Q: The target is a carrier domain-containing protein from Planctomycetia, possibly just one domain of it.

Target sequence: MNVLIEILNEILDDAGRETVSVLSPNLRLKEDLGMDSLEMAVLTVKLEAMTGVDVFANGVVRTIGEIQEQLSA

Starting nanobody, numbered sequentially: EVQLVESGGGVVQPGGSLRLSCAASGSTFGVVYIAWYRQAPGKQRELVALITGSGGTNSADSVKGRFTISRVNAKDTVYLQMNSLRPEDTALYYCYMDQYLRGVSTRYWGQGTLVTVSS

Predicted structure:
Amino acid sequence: MNVLIEILNEILDDAGRETVSVLSPNLRLKEDLGMDSLEMAVLTVKLEAMTGVDVFANGVVRTIGEIQEQLSA
Amino acid sequence: EVQLVESGGGVVQPGGSLRLSCAASGSTFGVVYIAWYRQAPGKQRELVALITGSGGTNSADSVKGRFTISRVNAKDTVYLQMNSLRPEDTALYYCYMDQYLRGVSTRYWGQGTLVTVSS
């Protein structure tokens, strides 16, 4: 699913940070990608708008892999 | 086909208040969120506050308790109320709208309104 990398790169680019070309499941949203709580809110609303899935519905999400698990069907 | 026009910027002393306005014209269906970004000279653009299509709001920790984003119902106008302003709040403030409609993602930026907080 290319939607996740598109949204993440949009957020990173808007903040003036380098984008990523590969989404490793072990990448951590805060520690590795530098996302703050407001950027996490952007990710959440965009993913829900584009996929119908609220990836935080079941609690805190820390890594790309955790998001991917919720988007898999 | 959305145009965003910011207004309300100006010069204010520390501790003062300003209210920024963002007027959206054109089709505003499919709004995912509307936000205010800011960029100080020589610095990276920073997300300051957002309001979702459903009305949920959030703001950056650096401005939490001081800045409030709101949206007027029957109008496509979003406000940023800025209280207790500090010199570090000096920046060009941009309105931003994220739209997802019929599978198409579209991003709109205003031209910015300048806020100067001088001591």
């Amino acid at each position: 699913m290319n939607v996740l990398i598109e949204i993440l790169n949009e957020i990173l680019d808007d903040a003036g940070r380098e984008t990523v070309s590969v989404l490793s499941p072990n990448l951590r949203l805060k520690e590795d990608l530098g996302m703050d709580s407001l950027e996490m809110a952007v990710l959440t609303v965009k993913l829900e708008a584009m996929t119908g899935v609220d990836v935080f519905a079941n609690g805190v999400v820390r890594t790309i892999g955790e998001i991917q698990e919720q988007l898999s069907a | 086909e959305v145009q965003l026009v910011e207004s309300g910027g100006g010069v204010v002393q520390p501790g003062g208040s300003l209210r920024l306005s963002c007027a959206a014209s054109g089709s505003t269906f499919g709004v995912v969120y509307i936000a205010w970004y800011r960029q100080a000279p020589g610095k990276q653009r920073e997300l300051v506050a957002l309001i979702t299509g459903s009305g949920g709001t959030n703001s950056a920790d650096s401005v939490k308790g001081r800045f409030t984003i709101s949206r007027v119902n029957a109008k496509d106008t979003v406000y940023l109320q800025m209280n207790s302003l500090r010199p570090e709040d000096t920046a060009l403030y941009y309105c931003y709208m994220d739209q997802y409609l019929r599978g198409v993602s579209t991003r709109y930026w205003g031209q910015g309104t300048l806020v100067t907080v001088s001591s």

A: Every structure and binding outcome here is predicted by computation, not measured.

Q: How do L to K at binder position 50 and S to T at 105 rate for binding?

A: Very harmful, most likely. L50, in CDR2, packs against the target's L38, while S105, in CDR3, grazes its K46. The candidate has no reliable pose. A charge beside greasy L38 may be responsible, though neither mutation is isolated.

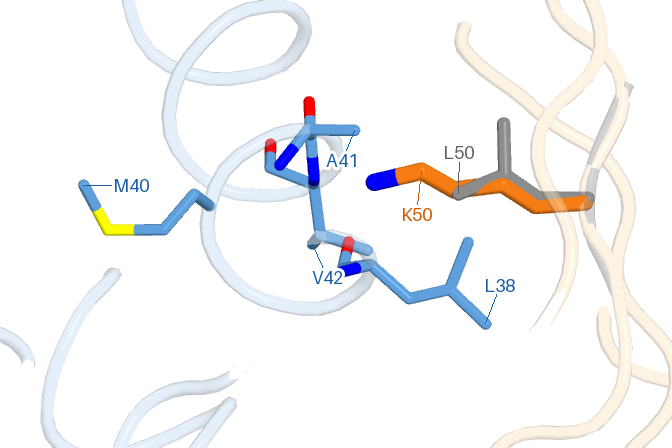
L50K overlaid on the earlier pose near target L38 and V42, with the old side chain gray, the new orange and target residues blue. The close-ups each come from a single predicted structure, whose polar contacts are dashed; the text follows the consensus of the predictions, so the two can differ.

Q: Is binding worse after S to R at 59 and S to K at 105?

A: Yes, predicted binding is far worse. Position 59 still only brushes the target's L38. K105 gains salt bridges to target E6 and E10, but binder R107 loses its own to E10, so the two positive residues may compete.

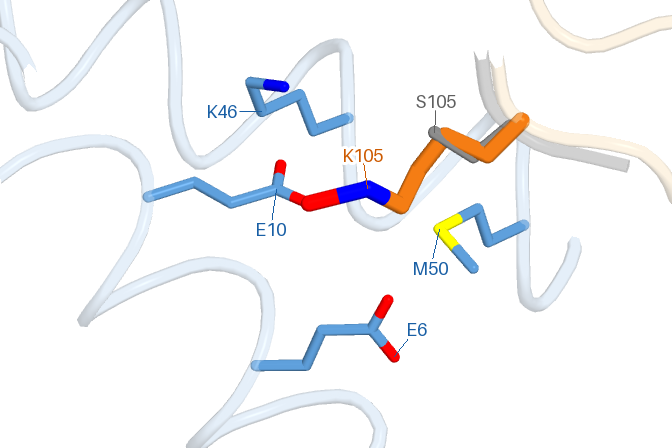
S105K near target E6, E10, K46 and M50.

Q: Would N to F at 58 and D to S at 98 mature affinity?

A: No, predicted affinity stays flat. F58 adds the target's A41 to its L38 contact. S98 swaps a salt bridge with target K46 for a hydrogen bond, but removes a negative charge near target E10, perhaps an even trade.

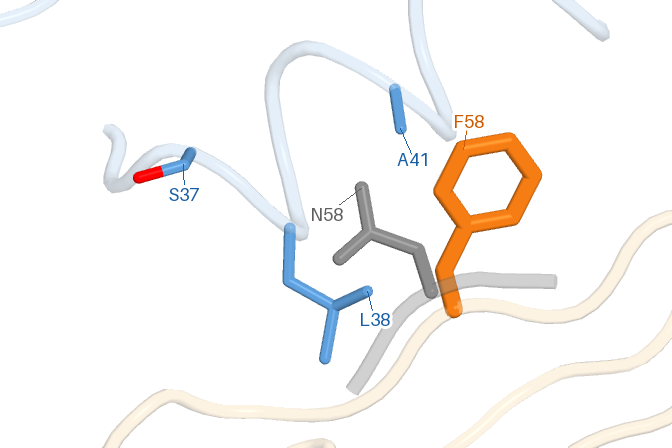
N58F near target S37, L38 and A41.

Q: How do Y to F at 33 and L to V at 50 rate?

A: Neutral, most likely, so the start remains the reference. In CDR1, F33 packs against the target's V42 and K46 as tyrosine does, suggesting the hydroxyl is dispensable. V50 stays hydrophobic, keeping target L38 and adding V42.

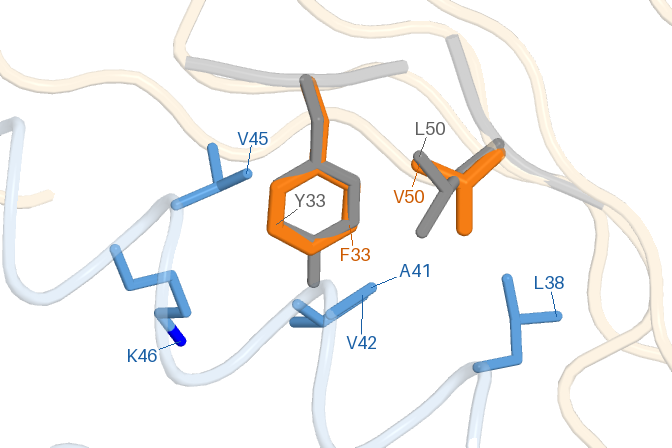
Y33F and L50V near target L38, V42 and K46.

Q: Does the binder bind worse with Y to M at 33 and N to I at 58?

A: Yes, it is predicted to. I58 preserves contact with the target's L38, but M33 holds only V42 and loses K46. A broad ring may cover that lysine's carbon chain better.

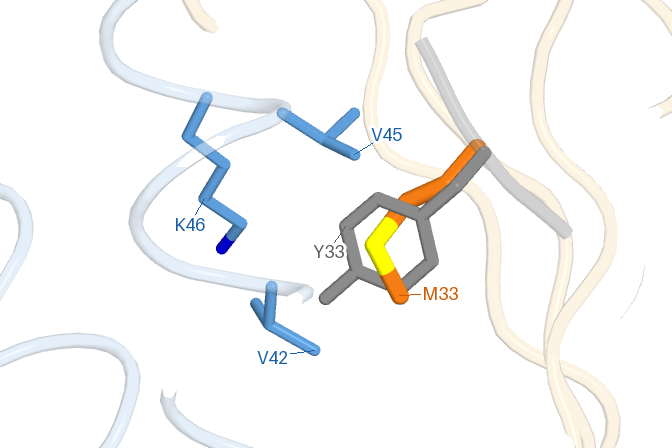
Y33M near target V42, V45 and K46.

Q: Are Y to H at 100 and S to R at 105 affinity-maturing?

A: No, they erode computed affinity. H100 keeps the target's M50 but trades packing on A49 for a backbone hydrogen bond. R105 forms a salt bridge with target E10 yet sits near positive K46, where repulsion could offset the gain.

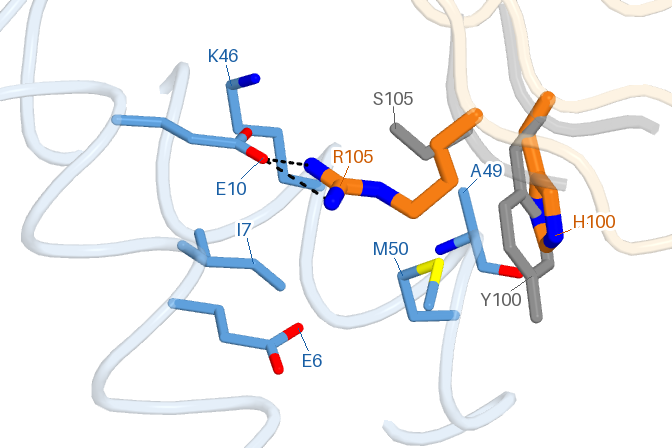
S105R and Y100H near target E10, K46, A49 and M50.

Q: How would you rate Y to M at 96 with D to W at 98?

A: Beneficial, most likely, and this becomes the reference. Position 96 hardly touches the target either way. W98 gives up the salt bridge to target K46, but packs against K46, A49 and M50 and hydrogen-bonds to E10. Replacing a repelled acid with a large ring that donates a hydrogen bond plausibly helps, though M96 may contribute.

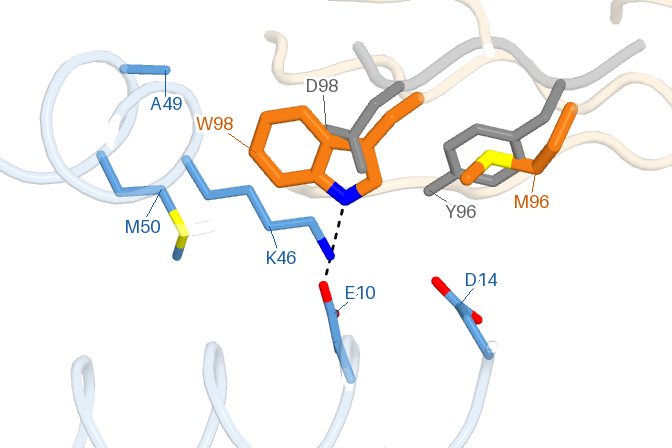
D98W and Y96M near target E10, D14, K46, A49 and M50.

Q: Is binding worse than the new reference's after Y to R at 33 and Y to L at 100?

A: Yes, far worse in the prediction, with no dependable pose. The tyrosines cover the target's V42 and K46, and its A49 and M50, respectively. Arginine beside a valine and a lysine seems the poorer match.

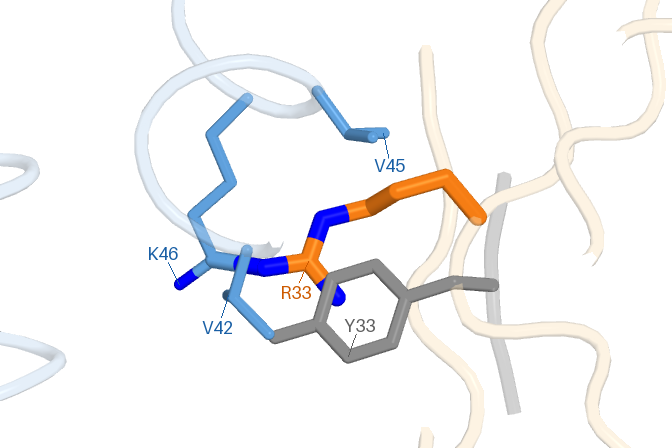
Y33R near target V42, V45 and K46.

Q: Would V to L at 32 and Y to H at 33 count as maturation?

A: No, predicted affinity drops steeply, and the pose is again uncertain. In the reference, V32 rests on the target's A49 and Y33 on its V42 and K46. Leucine may crowd the site, or histidine may be too small and polar.

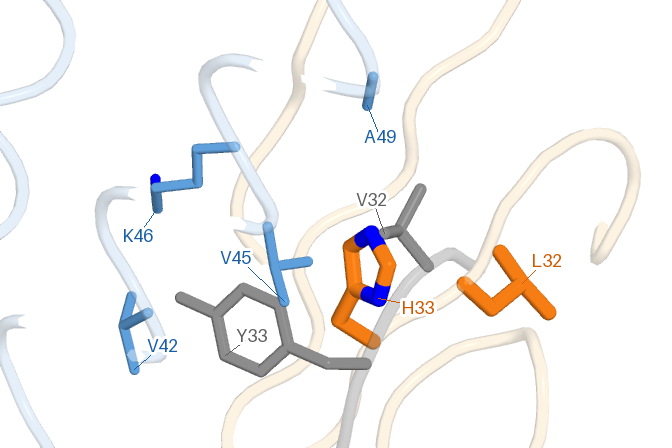
Y33H and V32L near target V42, V45, K46 and A49.

Q: What is the rating for L to Q at 50 and S to A at 59?

A: Harmful, most likely. Position 59 remains peripheral. Q50 keeps the target's L38 but loses V42, which leucine reaches in this reference. A polar amide probably suits that hydrophobic patch poorly.

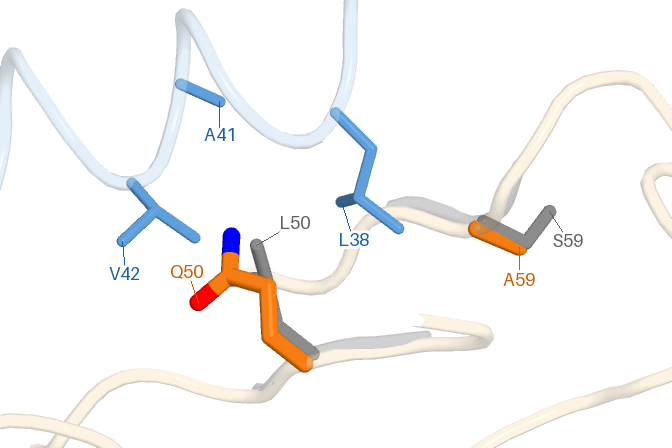
L50Q and S59A near target L38, A41 and V42.

Q: Do S to E at 59 and Y to A at 100 make a worse binder?

A: No, predicted binding is about the same. E59 just skims the target's L38, and A100 gives up most of the packing on its A49 and M50. That packing seems dispensable, perhaps because binder W98 also covers both.

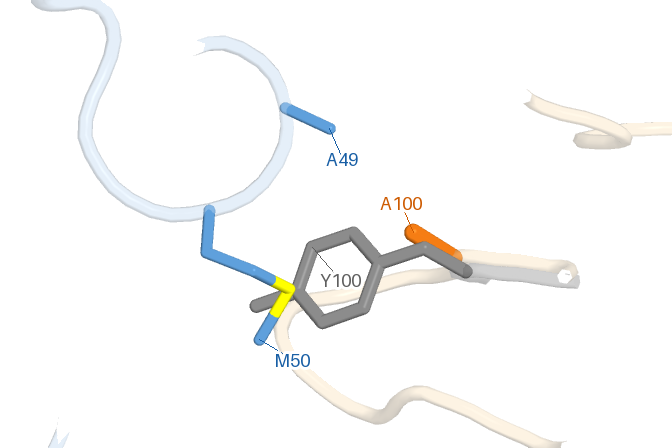
Y100A near target A49 and M50.

Q: Is Y to F at 33 with S to H at 105 a maturing change?

A: Yes, predicted affinity matures, and both mutations join the reference. F33 retains the target's V42 and K46. Where serine hydrogen-bonds only to target E10, H105 bonds to E6 and E10 and packs against both and M50. Binder R107 regains its E10 salt bridge while losing one to D13. Histidine is the likelier contributor, but it is not tested alone.

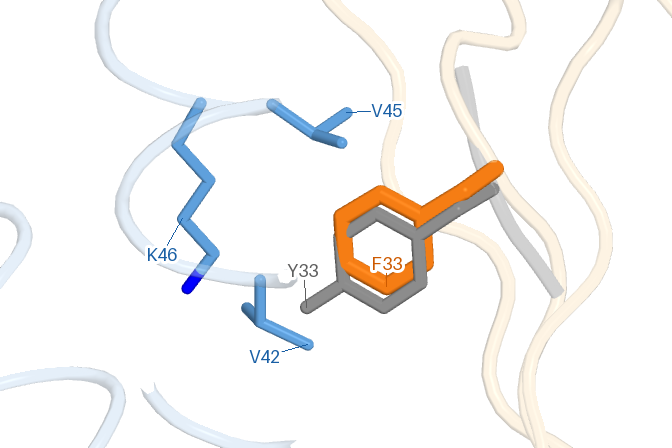
Y33F near target V42, V45 and K46.

Q: How do Y to M at 100 and H to Y at 105 rate?

A: Harmful, most likely. M100 keeps the target's A49 and M50. Y105 packs much like histidine and still hydrogen-bonds to target E6, but no longer to E10, which may explain the decline.

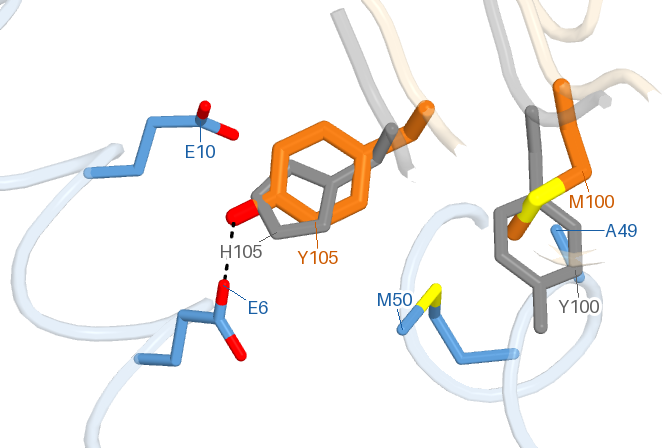
H105Y and Y100M near target E6, E10, A49 and M50.

Q: Is binding worse with L to F at 50 and Y to F at 100?

A: No, it is modelled as about equal. F100 preserves contact with the target's A49 and M50. F50 extends beyond target L38 to A41, V42 and V45, yet the wider coverage brings no evident gain.

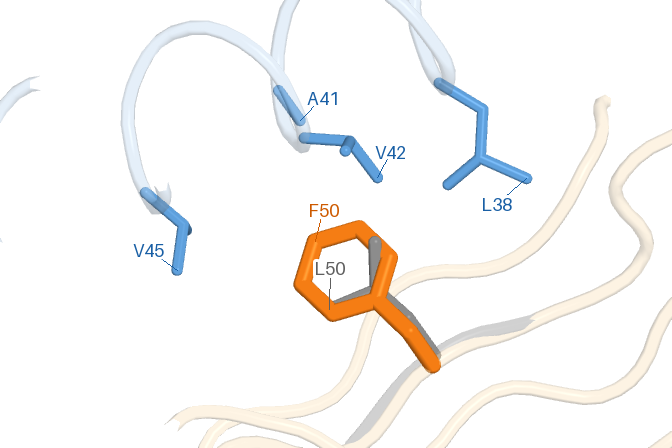
L50F near target L38, A41, V42 and V45.

Q: Would V to W at 32 and W to Y at 98 mature affinity?

A: No, computed affinity erodes badly. W32 reaches beyond the target's A49 to V45 and E48, but Y98 keeps only K46, losing M50 and the E10 hydrogen bond. Either the lost tryptophan contacts or the bulk at 32 could be responsible.

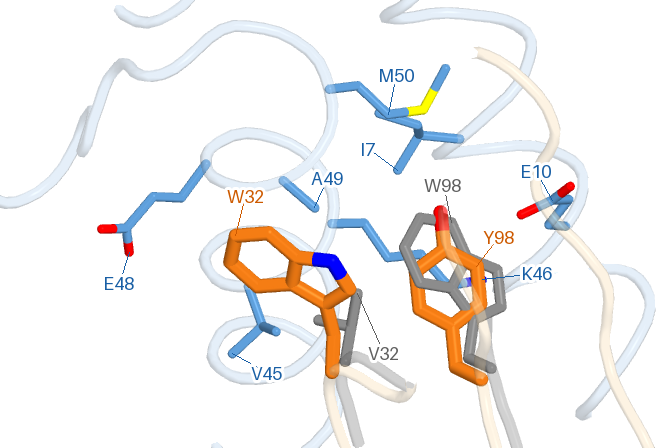
W98Y and V32W near target E10, K46, A49 and M50.

Q: How about the rating for Y to D at 100 and R to G at 107?

A: Harmful, most likely. D100 scarcely reaches the target's A49 and M50, and G107 forfeits salt bridges to its E10 and D14. With alanine tolerated at 100 earlier, the missing arginine is the stronger suspect, though the added acid may also hurt.

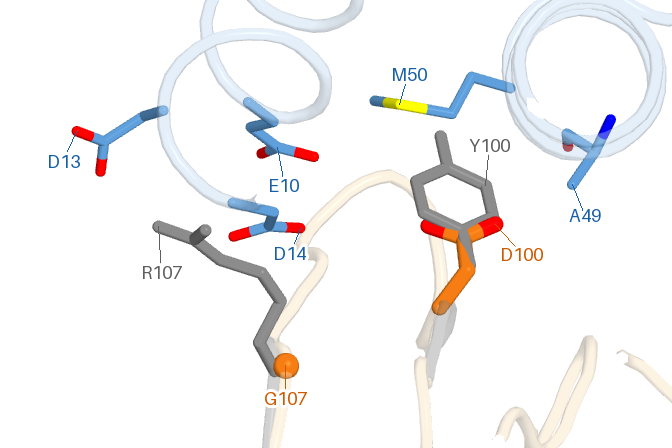
R107G and Y100D near target E10, D14, A49 and M50.

Q: Is the binder worse after F to S at 29 and M to Y at 96?

A: No, it is predicted to bind better, and both mutations are kept. Position 29 has no lasting target contact either way. Restored Y96 packs against and hydrogen-bonds to the target's D14, which methionine only grazes, and binder R107 adds a salt bridge to target D13. The hydroxyl plausibly helps, though an indirect effect of S29 remains possible.

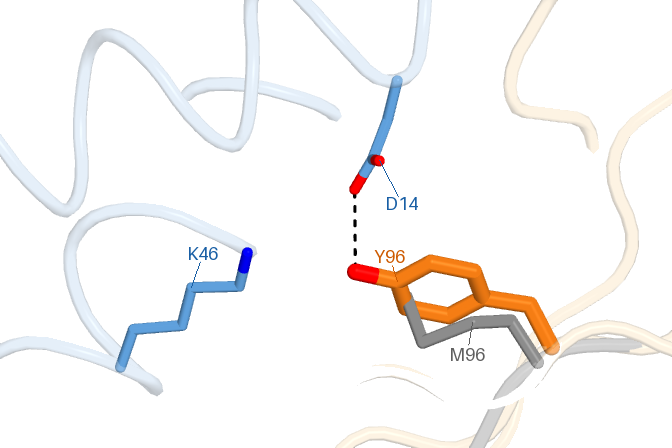
M96Y near target D14 and K46.

Q: Which design is best overall?

A: This last candidate, carrying F29S, Y33F, D98W and S105H. It has a confidently modelled interface and is predicted to bind far better than the start.

Final sequence: EVQLVESGGGVVQPGGSLRLSCAASGSTSGVVFIAWYRQAPGKQRELVALITGSGGTNSADSVKGRFTISRVNAKDTVYLQMNSLRPEDTALYYCYMWQYLRGVHTRYWGQGTLVTVSS

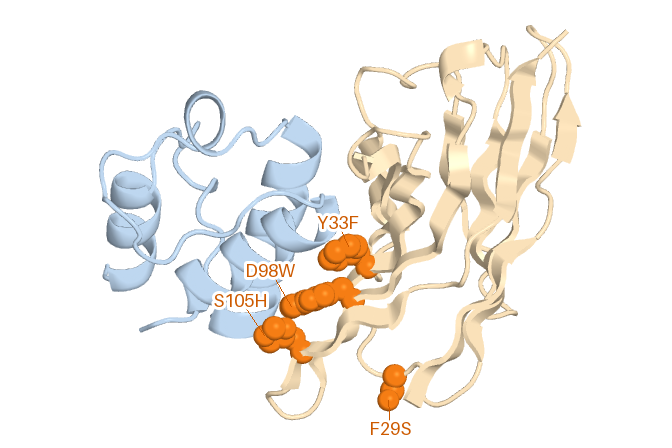
The final complex, with the target pale blue, the binder pale orange and side chains differing from the start as orange spheres.

Q: What does this target want from a binder?

A: The predictions favor hydrophobic cover for one helix and hydrogen-bond donors for the acids on another. On the hydrophobic side, they favor phenylalanine or tyrosine at binder position 33 against target V42 and K46, a nonpolar residue at 50 against L38, and a modest valine at 32 against A49. Binder W98 links the two sides, packing on target K46 and M50 while bonding to E10.

On the acidic side, they favor binder H105 for target E6 and E10, Y96 for D14, and R107 for E10, D13 and D14, supported by framework contacts around target D14. Binder position 100 tolerates alanine or phenylalanine, and 59 is peripheral.

The changes to avoid, all inferred from paired mutations, are polar or charged residues at 50, methionine, histidine or arginine at 33, extra bulk at 32, lysine or arginine at 105, and loss of W98 or R107.